The target was the [ribosomal protein bS18]-alanine N-acetyltransferase from Guyparkeria.

Target sequence: MPAWDWAALAGEDLPEIVTIEEAAHPYPWSEAIFEDCLRAGYRLDGAFSRGQLIGYSVVMTVLDEWHLLNLCVDPAVQRRGAGRFLLERLLESAGAGDAGCVILEVRAGNAAAIALYESAGFTDIGHRKAYYPAPDGREDARVMRCLL

Starting binder sequence: DERQERALAEFESLADEWDDARYRNERGGEDVDELFSRFLKLNEQIRAEFPDDEEMLLLVARLESRYLSPQ

The predicted pose of the binder on its target:
């Protein structure tokens, strides 16, 4: 098992969050968006390797639904299971909080993320045509859910 | 109910504006950040004004997730 730590993130973590976001997403959130999430009380949690942030998740909760808005891992660390680590911690937290499900939306072409989500028990519940920005226009989104 | 309809219509209008801006915006910009902030503020207002309308709360949350997720 990798020796990673899992902890809630705060404003002081924003520079590292933004660095990873810009490296990993073709259309990254800005620092201001992460600040708004913190202010709104969304759950921001990170994975740390020897004190270094290597990935994070952003979750908005409403009633019994947890919405995974963003899950991101430093490209330099991706093949080490950090995404799985974050996802497992998220699902454990949701179960402990009596969530009925976790829902997410993901680019249809993001095969690695989809495979990760499927391996954790997510299944398709919808499809959104021409949803995400892409170099050639727009890319479809898959809507996935994990029942708890 | 008229207040609920107006609030939902405002939210849907903002969602359409966000969708258009996101299509045009290849990187994080001032317009996208401002629209994100307006989504969160409107969501907060709806949750405060209609705290017992679970159907509306879930609908608004699902719309927020639909339009704001970057993955």
């Amino acid at each position: 098992m990798p020796a990673w730590d899992w902890a809630a993130l705060a404003g002081e973590d924003l520079p590292e969050i933004v660095t990873i976001e810009e490296a990993a997403h073709p259309y990254p959130w800005s620092e201001a968006i992460f600040e708004d999430c913190l202010r709104a009380g969304y759950r921001l949690d990170g994975a740390f390797s020897r004190g270094q942030l290597i990935g994070y998740s952003v979750v908005m909760t409403v009633l019994d639904e947890w919405h995974l808005l963003n899950l991101c891992v430093d490209p330099a660390v991706q093949r080490r299971g950090a995404g799985r680590f974050l996802l497992e911690r998220l699902l454990e937290s949701a179960g402990a909080g009596d969530a009925g499900c976790v829902i997410l939306e993901v680019r249809a072409g993001n095969a690695a993320a989809i495979a990760l989500y499927e391996s954790a028990g997510f299944t398709d519940i919808g499809h959104r045509k021409a949803y995400y920005p892409a170099p050639d226009g727009r890319e479809d989104a898959r809507v996935m859910r994990c029942l708890l | 109910d008229e207040r609920q309809e107006r609030a939902l219509a405002e939210f849907e209008s903002l969602a359409d504006e966000w969708d258009d801006a996101r299509y045009r915006n290849e990187r994080g910009g001032e317009d996208v950040d401002e629209l994100f902030s307006r989504f969160l503020k409107l969501n907060e207002q709806i949750r405060a004004e209609f705290p017992d309308d679970e159907e509306m709360l879930l609908l608004v949350a699902r719309l927020e997730s639909r339009y704001l997720s970057p993955q």

All structures and outcomes were determined computationally, not by experiment.

In trial 1, with aspartate 20 to glutamate, phenylalanine 36 to valine, arginine 47 to methionine and leucine 68 to phenylalanine installed, the binder was predicted to be far inferior. No reliable bound arrangement emerged. Binder Phe36, in helix 2, had rested against target Trp29, Ile33, Asp36 and Cys37, so shrinking it was a plausible but unisolated cause.

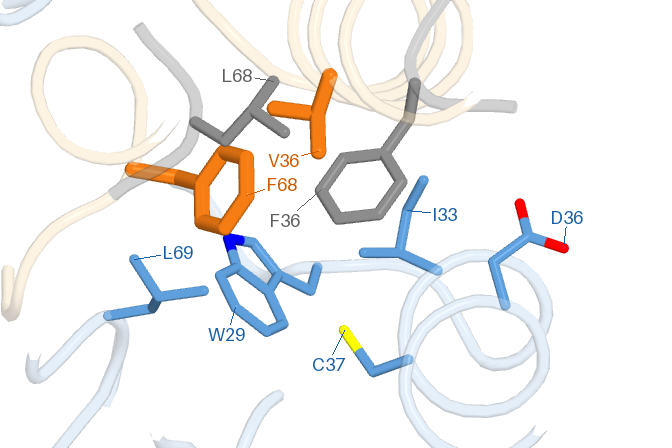
Phenylalanine 36 to valine and leucine 68 to phenylalanine near target Trp29, Ile33 and Leu69, with old side chains gray, new ones orange and target residues blue. Only one of the repeated predictions is pictured each time, with dashes for its possible hydrogen bonds; the text goes by what most predictions agree on, which may be fewer bonds.

Trial 2 combined glutamate 26 to histidine, arginine 47 to asparagine, proline 70 to tyrosine and glutamine 71 to methionine, and predicted affinity stayed about level. In the binder's tail, Tyr70 reached target His25 and Tyr27, while Met71 traded side-chain hydrogen bonds for packing around target Leu68 and Val106. Hydrogen bonds lost at binder Leu68 and Ser69 may have offset the gains.

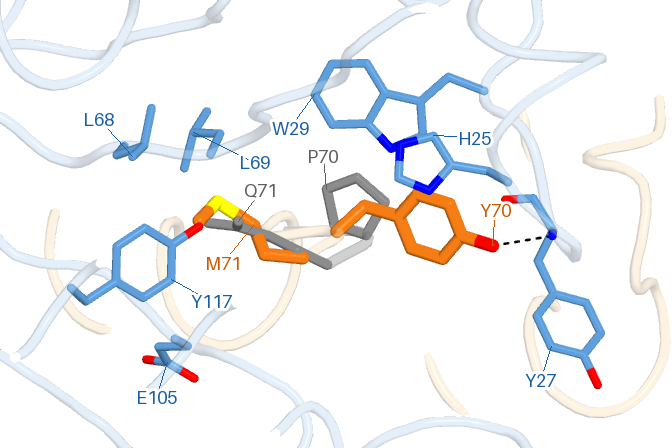
Glutamine 71 to methionine and proline 70 to tyrosine near target His25, Tyr27 and Leu68.

In trial 3, arginine 27 to lysine, valine 32 to alanine, leucine 40 to glutamate and tyrosine 67 to arginine made for a worse predicted binder. Binder Glu40, in helix 2, hydrogen-bonded to target Tyr42 but lost leucine's contact with target Asp36, possibly through charge repulsion. Binder Phe36 and Ala61 also lost some packing.

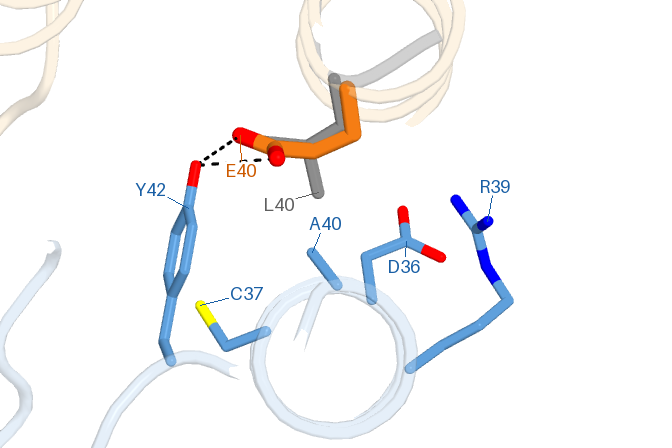
Leucine 40 to glutamate near target Asp36 and Tyr42.

Introducing glutamate 64 to lysine, leucine 68 to phenylalanine and proline 70 to lysine in trial 4 lowered predicted binding. In binder helix 3, position 64 lost its hydrogen bond to target Tyr42, and position 68 its backbone bond to target Trp29. New bonds from binder Lys70 to the target backbone apparently did not compensate.

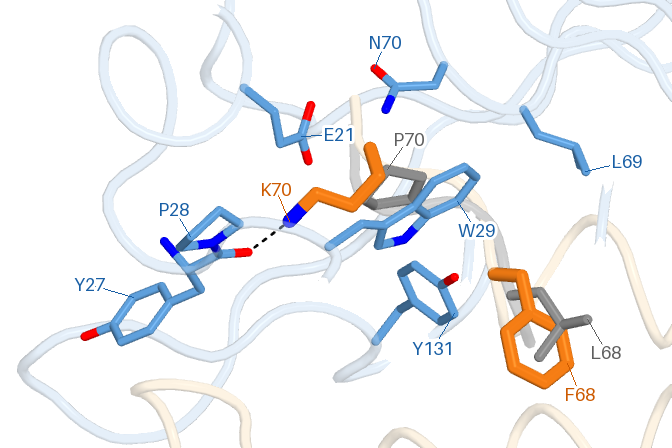
Proline 70 to lysine and leucine 68 to phenylalanine near target Tyr27, Trp29 and Leu69.

With valine 32 to arginine, leucine 40 to phenylalanine, arginine 47 to aspartate and tyrosine 67 to isoleucine installed in trial 5, the binder was predicted to be inferior. Binder Phe40 added contact with target Ala40, but binder Phe36 lost target Trp29, Asp36 and Cys37, suggesting that the added bulk displaced it.

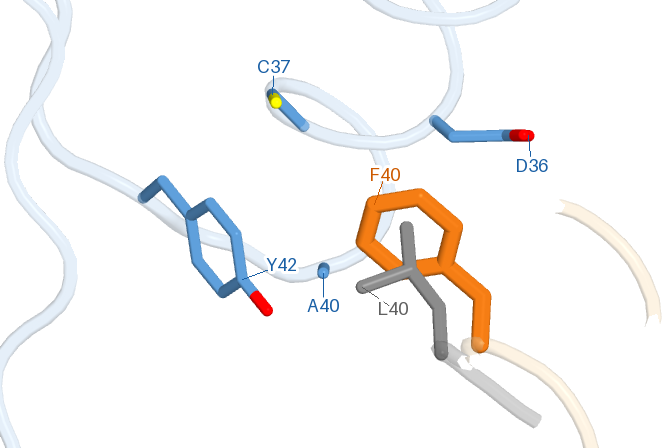
Leucine 40 to phenylalanine near target Asp36, Ala40 and Tyr42.

Trial 6 combined aspartate 19 to glutamate, glutamate 54 to alanine and arginine 62 to valine, and predicted affinity fell. Binder Glu19 kept the salt bridge to target Arg138, but in helix 3, Ala54 only grazed target Leu63 and Val62 could not reproduce arginine's salt bridge to target Glu65. Shortening these side chains probably contributed.

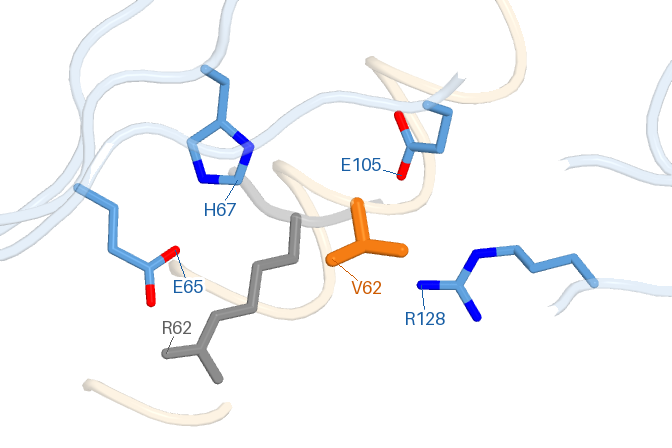
Arginine 62 to valine near target Glu65, His67 and Arg128.

In trial 7, aspartate 16 to arginine, serine 65 to arginine, proline 70 to asparagine and glutamine 71 to leucine made for a better predicted binder, which became the best design so far. Binder Ser65 had touched only target His67; arginine reached along target Ile103 and Leu104 and paired its charge with target Glu105. Binder Asn70 gained hydrogen bonds that proline could not donate, including one to target Glu21. Binder Leu71 nestled among target Leu68, Leu69, Leu104 and Val106, while binder Arg16 made no lasting contact. Individual contributions were not separated.

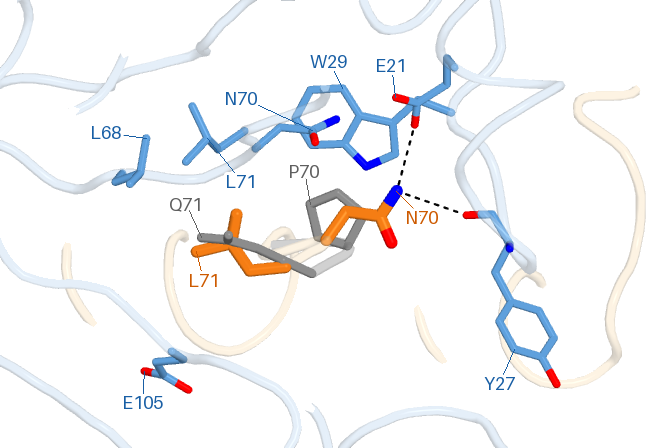
Glutamine 71 to leucine and proline 70 to asparagine near target Glu21, Trp29 and Leu68.

Introducing arginine 22 to histidine alone in trial 8 raised predicted binding, and the substitution was kept. This helix 1 arginine no longer had a stable partner. Histidine lay against target Tyr27 and Trp29 and hydrogen-bonded to the Tyr27 backbone, suggesting that a compact, polar ring suited this aromatic loop.

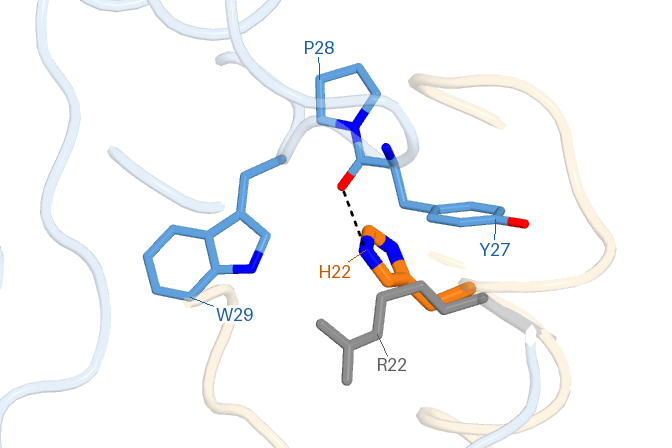
Arginine 22 to histidine near target Tyr27, Pro28 and Trp29.

With phenylalanine 36 to asparagine, arginine 66 to lysine, serine 69 to asparagine and leucine 71 to isoleucine installed in trial 9, the binder was predicted to be inferior. Binder Asn36 retained only target Ile33, Ile71 lost target Leu104 and Val106, and His22 lost its hydrogen bond. These losses apparently outweighed a new bond from binder Asn69 to target Tyr132.

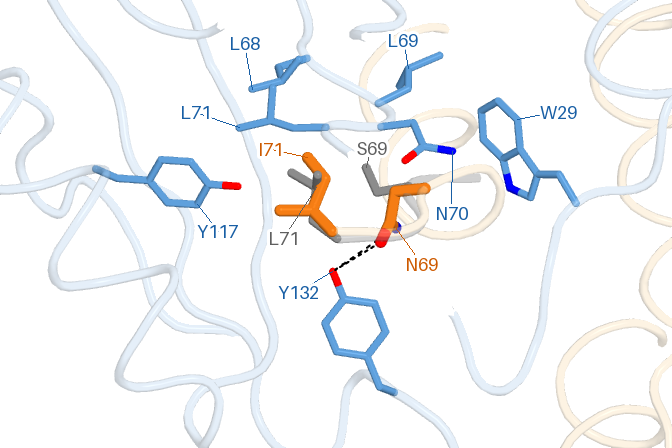
Leucine 71 to isoleucine and serine 69 to asparagine near target Leu68, Tyr117 and Tyr132.

Trial 10 combined aspartate 19 to phenylalanine, arginine 47 to glutamine and leucine 58 to arginine; predicted affinity rose, and all were carried forward. In helix 3, binder Arg58 preserved leucine's contact with target Leu63 and added salt bridges to target Asp64 and Glu65. In helix 1, binder Phe19 lay against target Tyr131 and Tyr132, where aspartate had made little contact. Either could have helped; binder Gln47 had no partner.

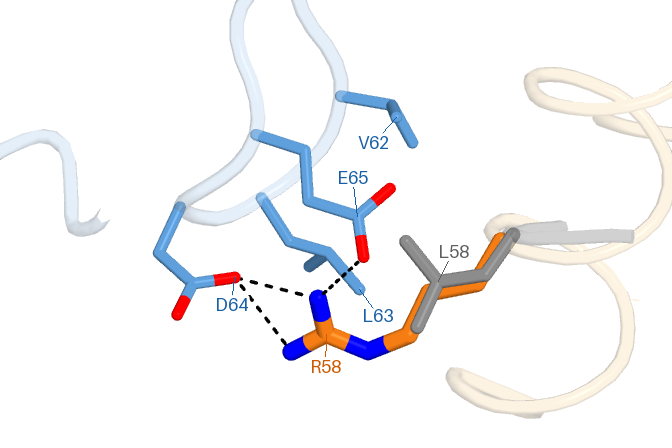
Leucine 58 to arginine near target Leu63, Asp64 and Glu65.

In trial 11, arginine 65 to glutamine, serine 69 to histidine and leucine 71 to histidine made for a worse predicted binder. Binder Gln65 lacked the salt bridge to target Glu105, and His71 put a polar ring into a largely hydrophobic site. Both histidines gained hydrogen bonds, apparently without making up the difference.

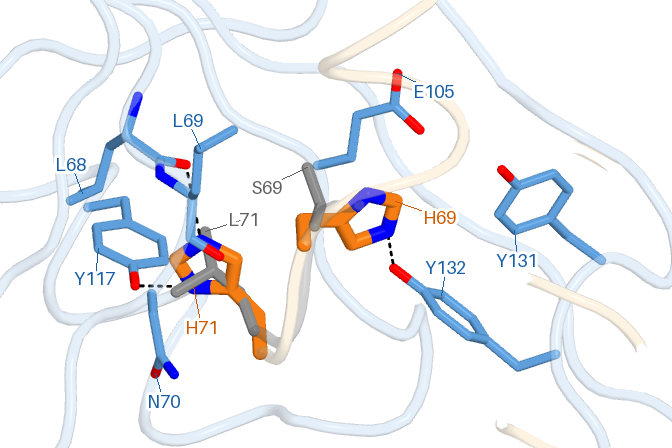
Leucine 71 to histidine and serine 69 to histidine near target Leu68, Tyr117 and Tyr132.

Introducing tyrosine 23 to glutamine, phenylalanine 36 to lysine and arginine 66 to phenylalanine in trial 12 sharply lowered predicted binding. Binder Phe66 removed a like-charge pairing with target Arg128. However, binder Gln23 lost tyrosine's packing on target Tyr27, Tyr132 and Pro133, Lys36 scarcely reached the target, and Phe19 lost its contacts. Reduced aromatic packing was the likely cause.

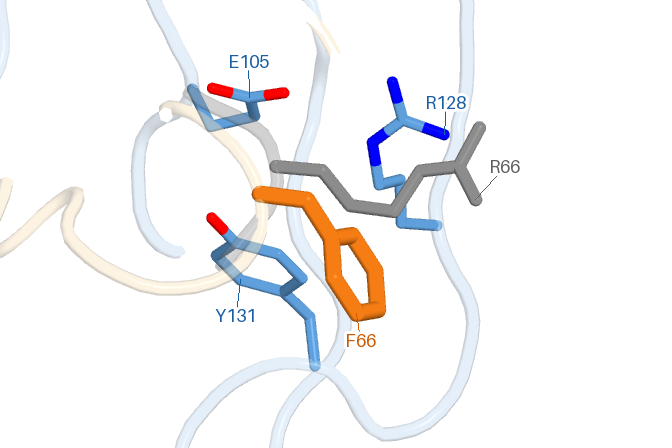
Arginine 66 to phenylalanine near target Glu105, Arg128 and Tyr131.

With leucine 40 to serine installed alone in trial 13, the binder was predicted to be roughly equivalent, and the substitution was not kept. Packing against target Asp36 gave way to a hydrogen bond with target Arg39, suggesting that this position did not require a hydrophobic side chain.

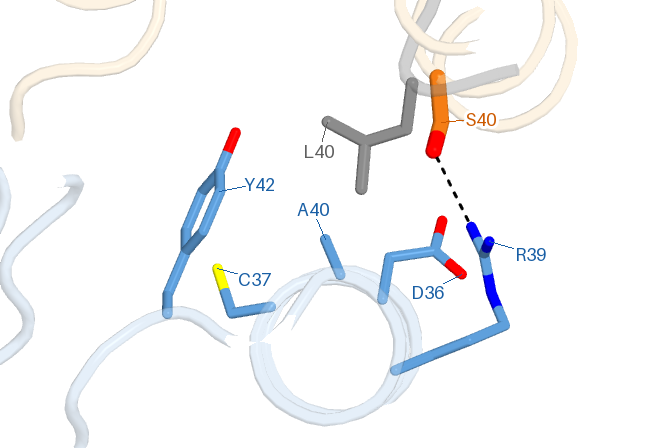
Leucine 40 to serine near target Asp36 and Arg39.

Trial 14 combined leucine 68 to isoleucine, asparagine 70 to tyrosine and leucine 71 to phenylalanine, and predicted affinity barely moved. Binder Tyr70 lost the bond to target Glu21 but packed more widely, while Phe71 shifted from the target's leucines toward its Arg107 and Tyr132. These exchanges appeared to balance.

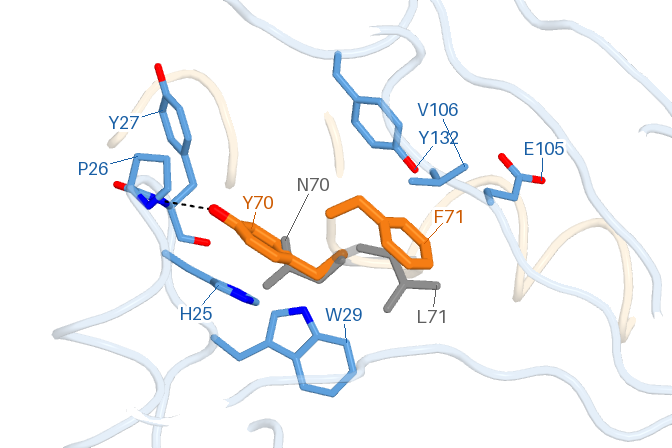
Leucine 71 to phenylalanine and asparagine 70 to tyrosine near target Tyr27, Val106 and Tyr132.

In trial 15, arginine 58 to aspartate, arginine 62 to tyrosine, glutamate 64 to glutamine and leucine 68 to glutamine made for a much worse predicted binder. The glutamines changed little locally. Both arginines' salt bridges vanished, however, and binder Asp58 sat near target Glu65, so charge mismatch was the likeliest explanation.

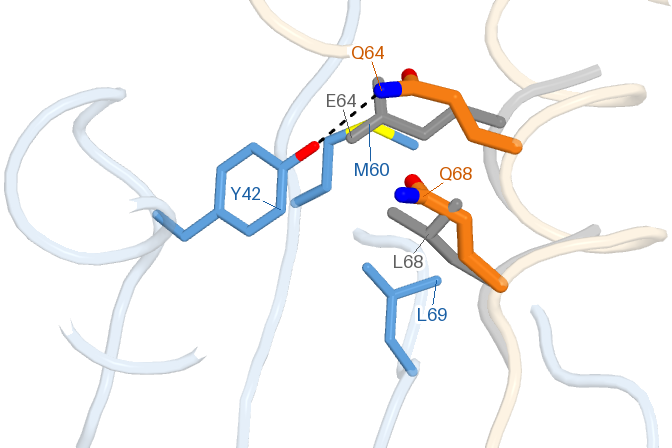
Glutamate 64 to glutamine and leucine 68 to glutamine near target Tyr42, Met60 and Leu69.

Introducing glycine 29 to glutamine, asparagine 43 to glutamine and glutamate 64 to isoleucine in trial 16 raised predicted binding, giving a new best design so far. In helix 2, binder Gln29 gained contact with target Ser30, and the longer Gln43 hydrogen-bonded to target Tyr42, as binder Glu64 had done. Binder Ile64 still touched target Met60, and a nonpolar side chain may have suited that site once the hydrogen bond was supplied elsewhere.

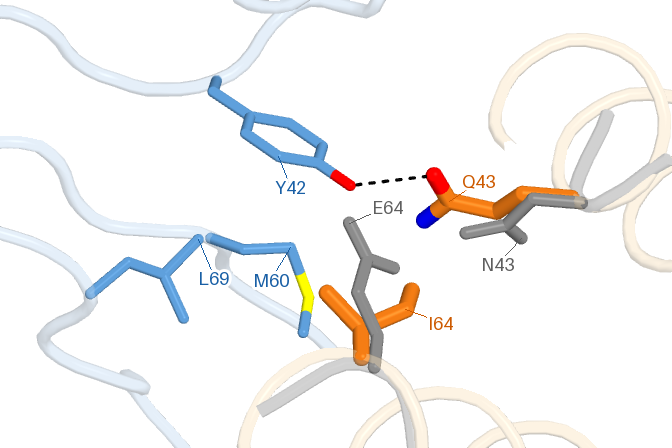
Glutamate 64 to isoleucine and asparagine 43 to glutamine near target Tyr42 and Met60.

With aspartate 1 to serine, phenylalanine 19 to serine and arginine 58 to tyrosine installed in trial 17, the binder was predicted to be about equivalent. Binder Tyr58 kept arginine's packing and replaced its salt bridges with a hydrogen bond to target Asp64, while Ser19 lost the target's tyrosines. The contacts did not explain why these losses cost so little.

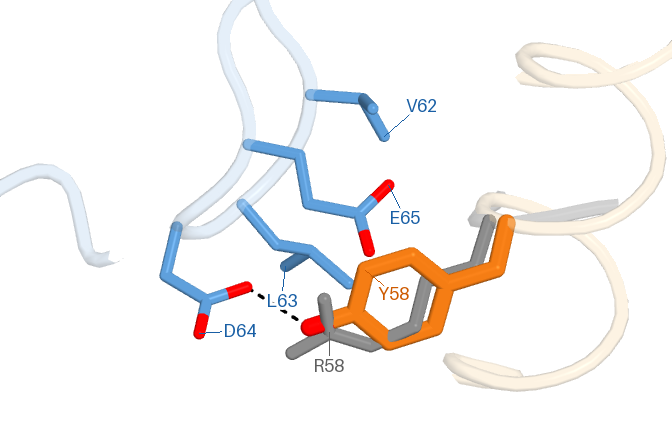
Arginine 58 to tyrosine near target Leu63, Asp64 and Glu65.

The best design overall came from trial 16 and also carried the substitutions of trials 7, 8 and 10. It had a confidently modelled interface and was predicted to bind far better than the starting design.

Final binder sequence: DERQERALAEFESLAREWFDAHYRNERGQEDVDELFSRFLKLQEQIQAEFPDDEEMLRLVARLIRRYLSNL

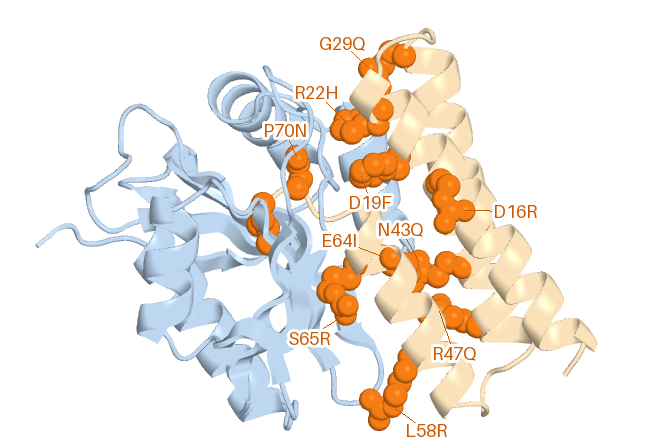
The final complex, with the target pale blue, the binder pale orange and side chains differing from the start as orange spheres.

The predictions favored binder His22 against target Tyr27 and Trp29, the only gain isolated to one substitution, along with aromatic Tyr23 on target Tyr27 and Pro133 and Phe36 on target Ile33 and Cys37. Along helix 3, they favored Arg65 facing target Glu105, arginine retained at 62, and arginine or tyrosine at 58 beside target Asp64 and Glu65. Binder Gln43 and Ile64 together suited target Tyr42 and Met60. In the tail, they favored Asn70 for hydrogen bonding and Leu71 for hydrophobic packing, although tyrosine and phenylalanine were tolerated there as a pair. Binder position 40 accepted serine, and Phe19 appeared dispensable. The changes to avoid, each seen only in combination, were replacing Phe36 or Tyr23 with non-aromatic residues, removing Arg62 or Arg65, placing an acid at 40 or 58, adding bulk at 40, and using isoleucine or histidine at 71.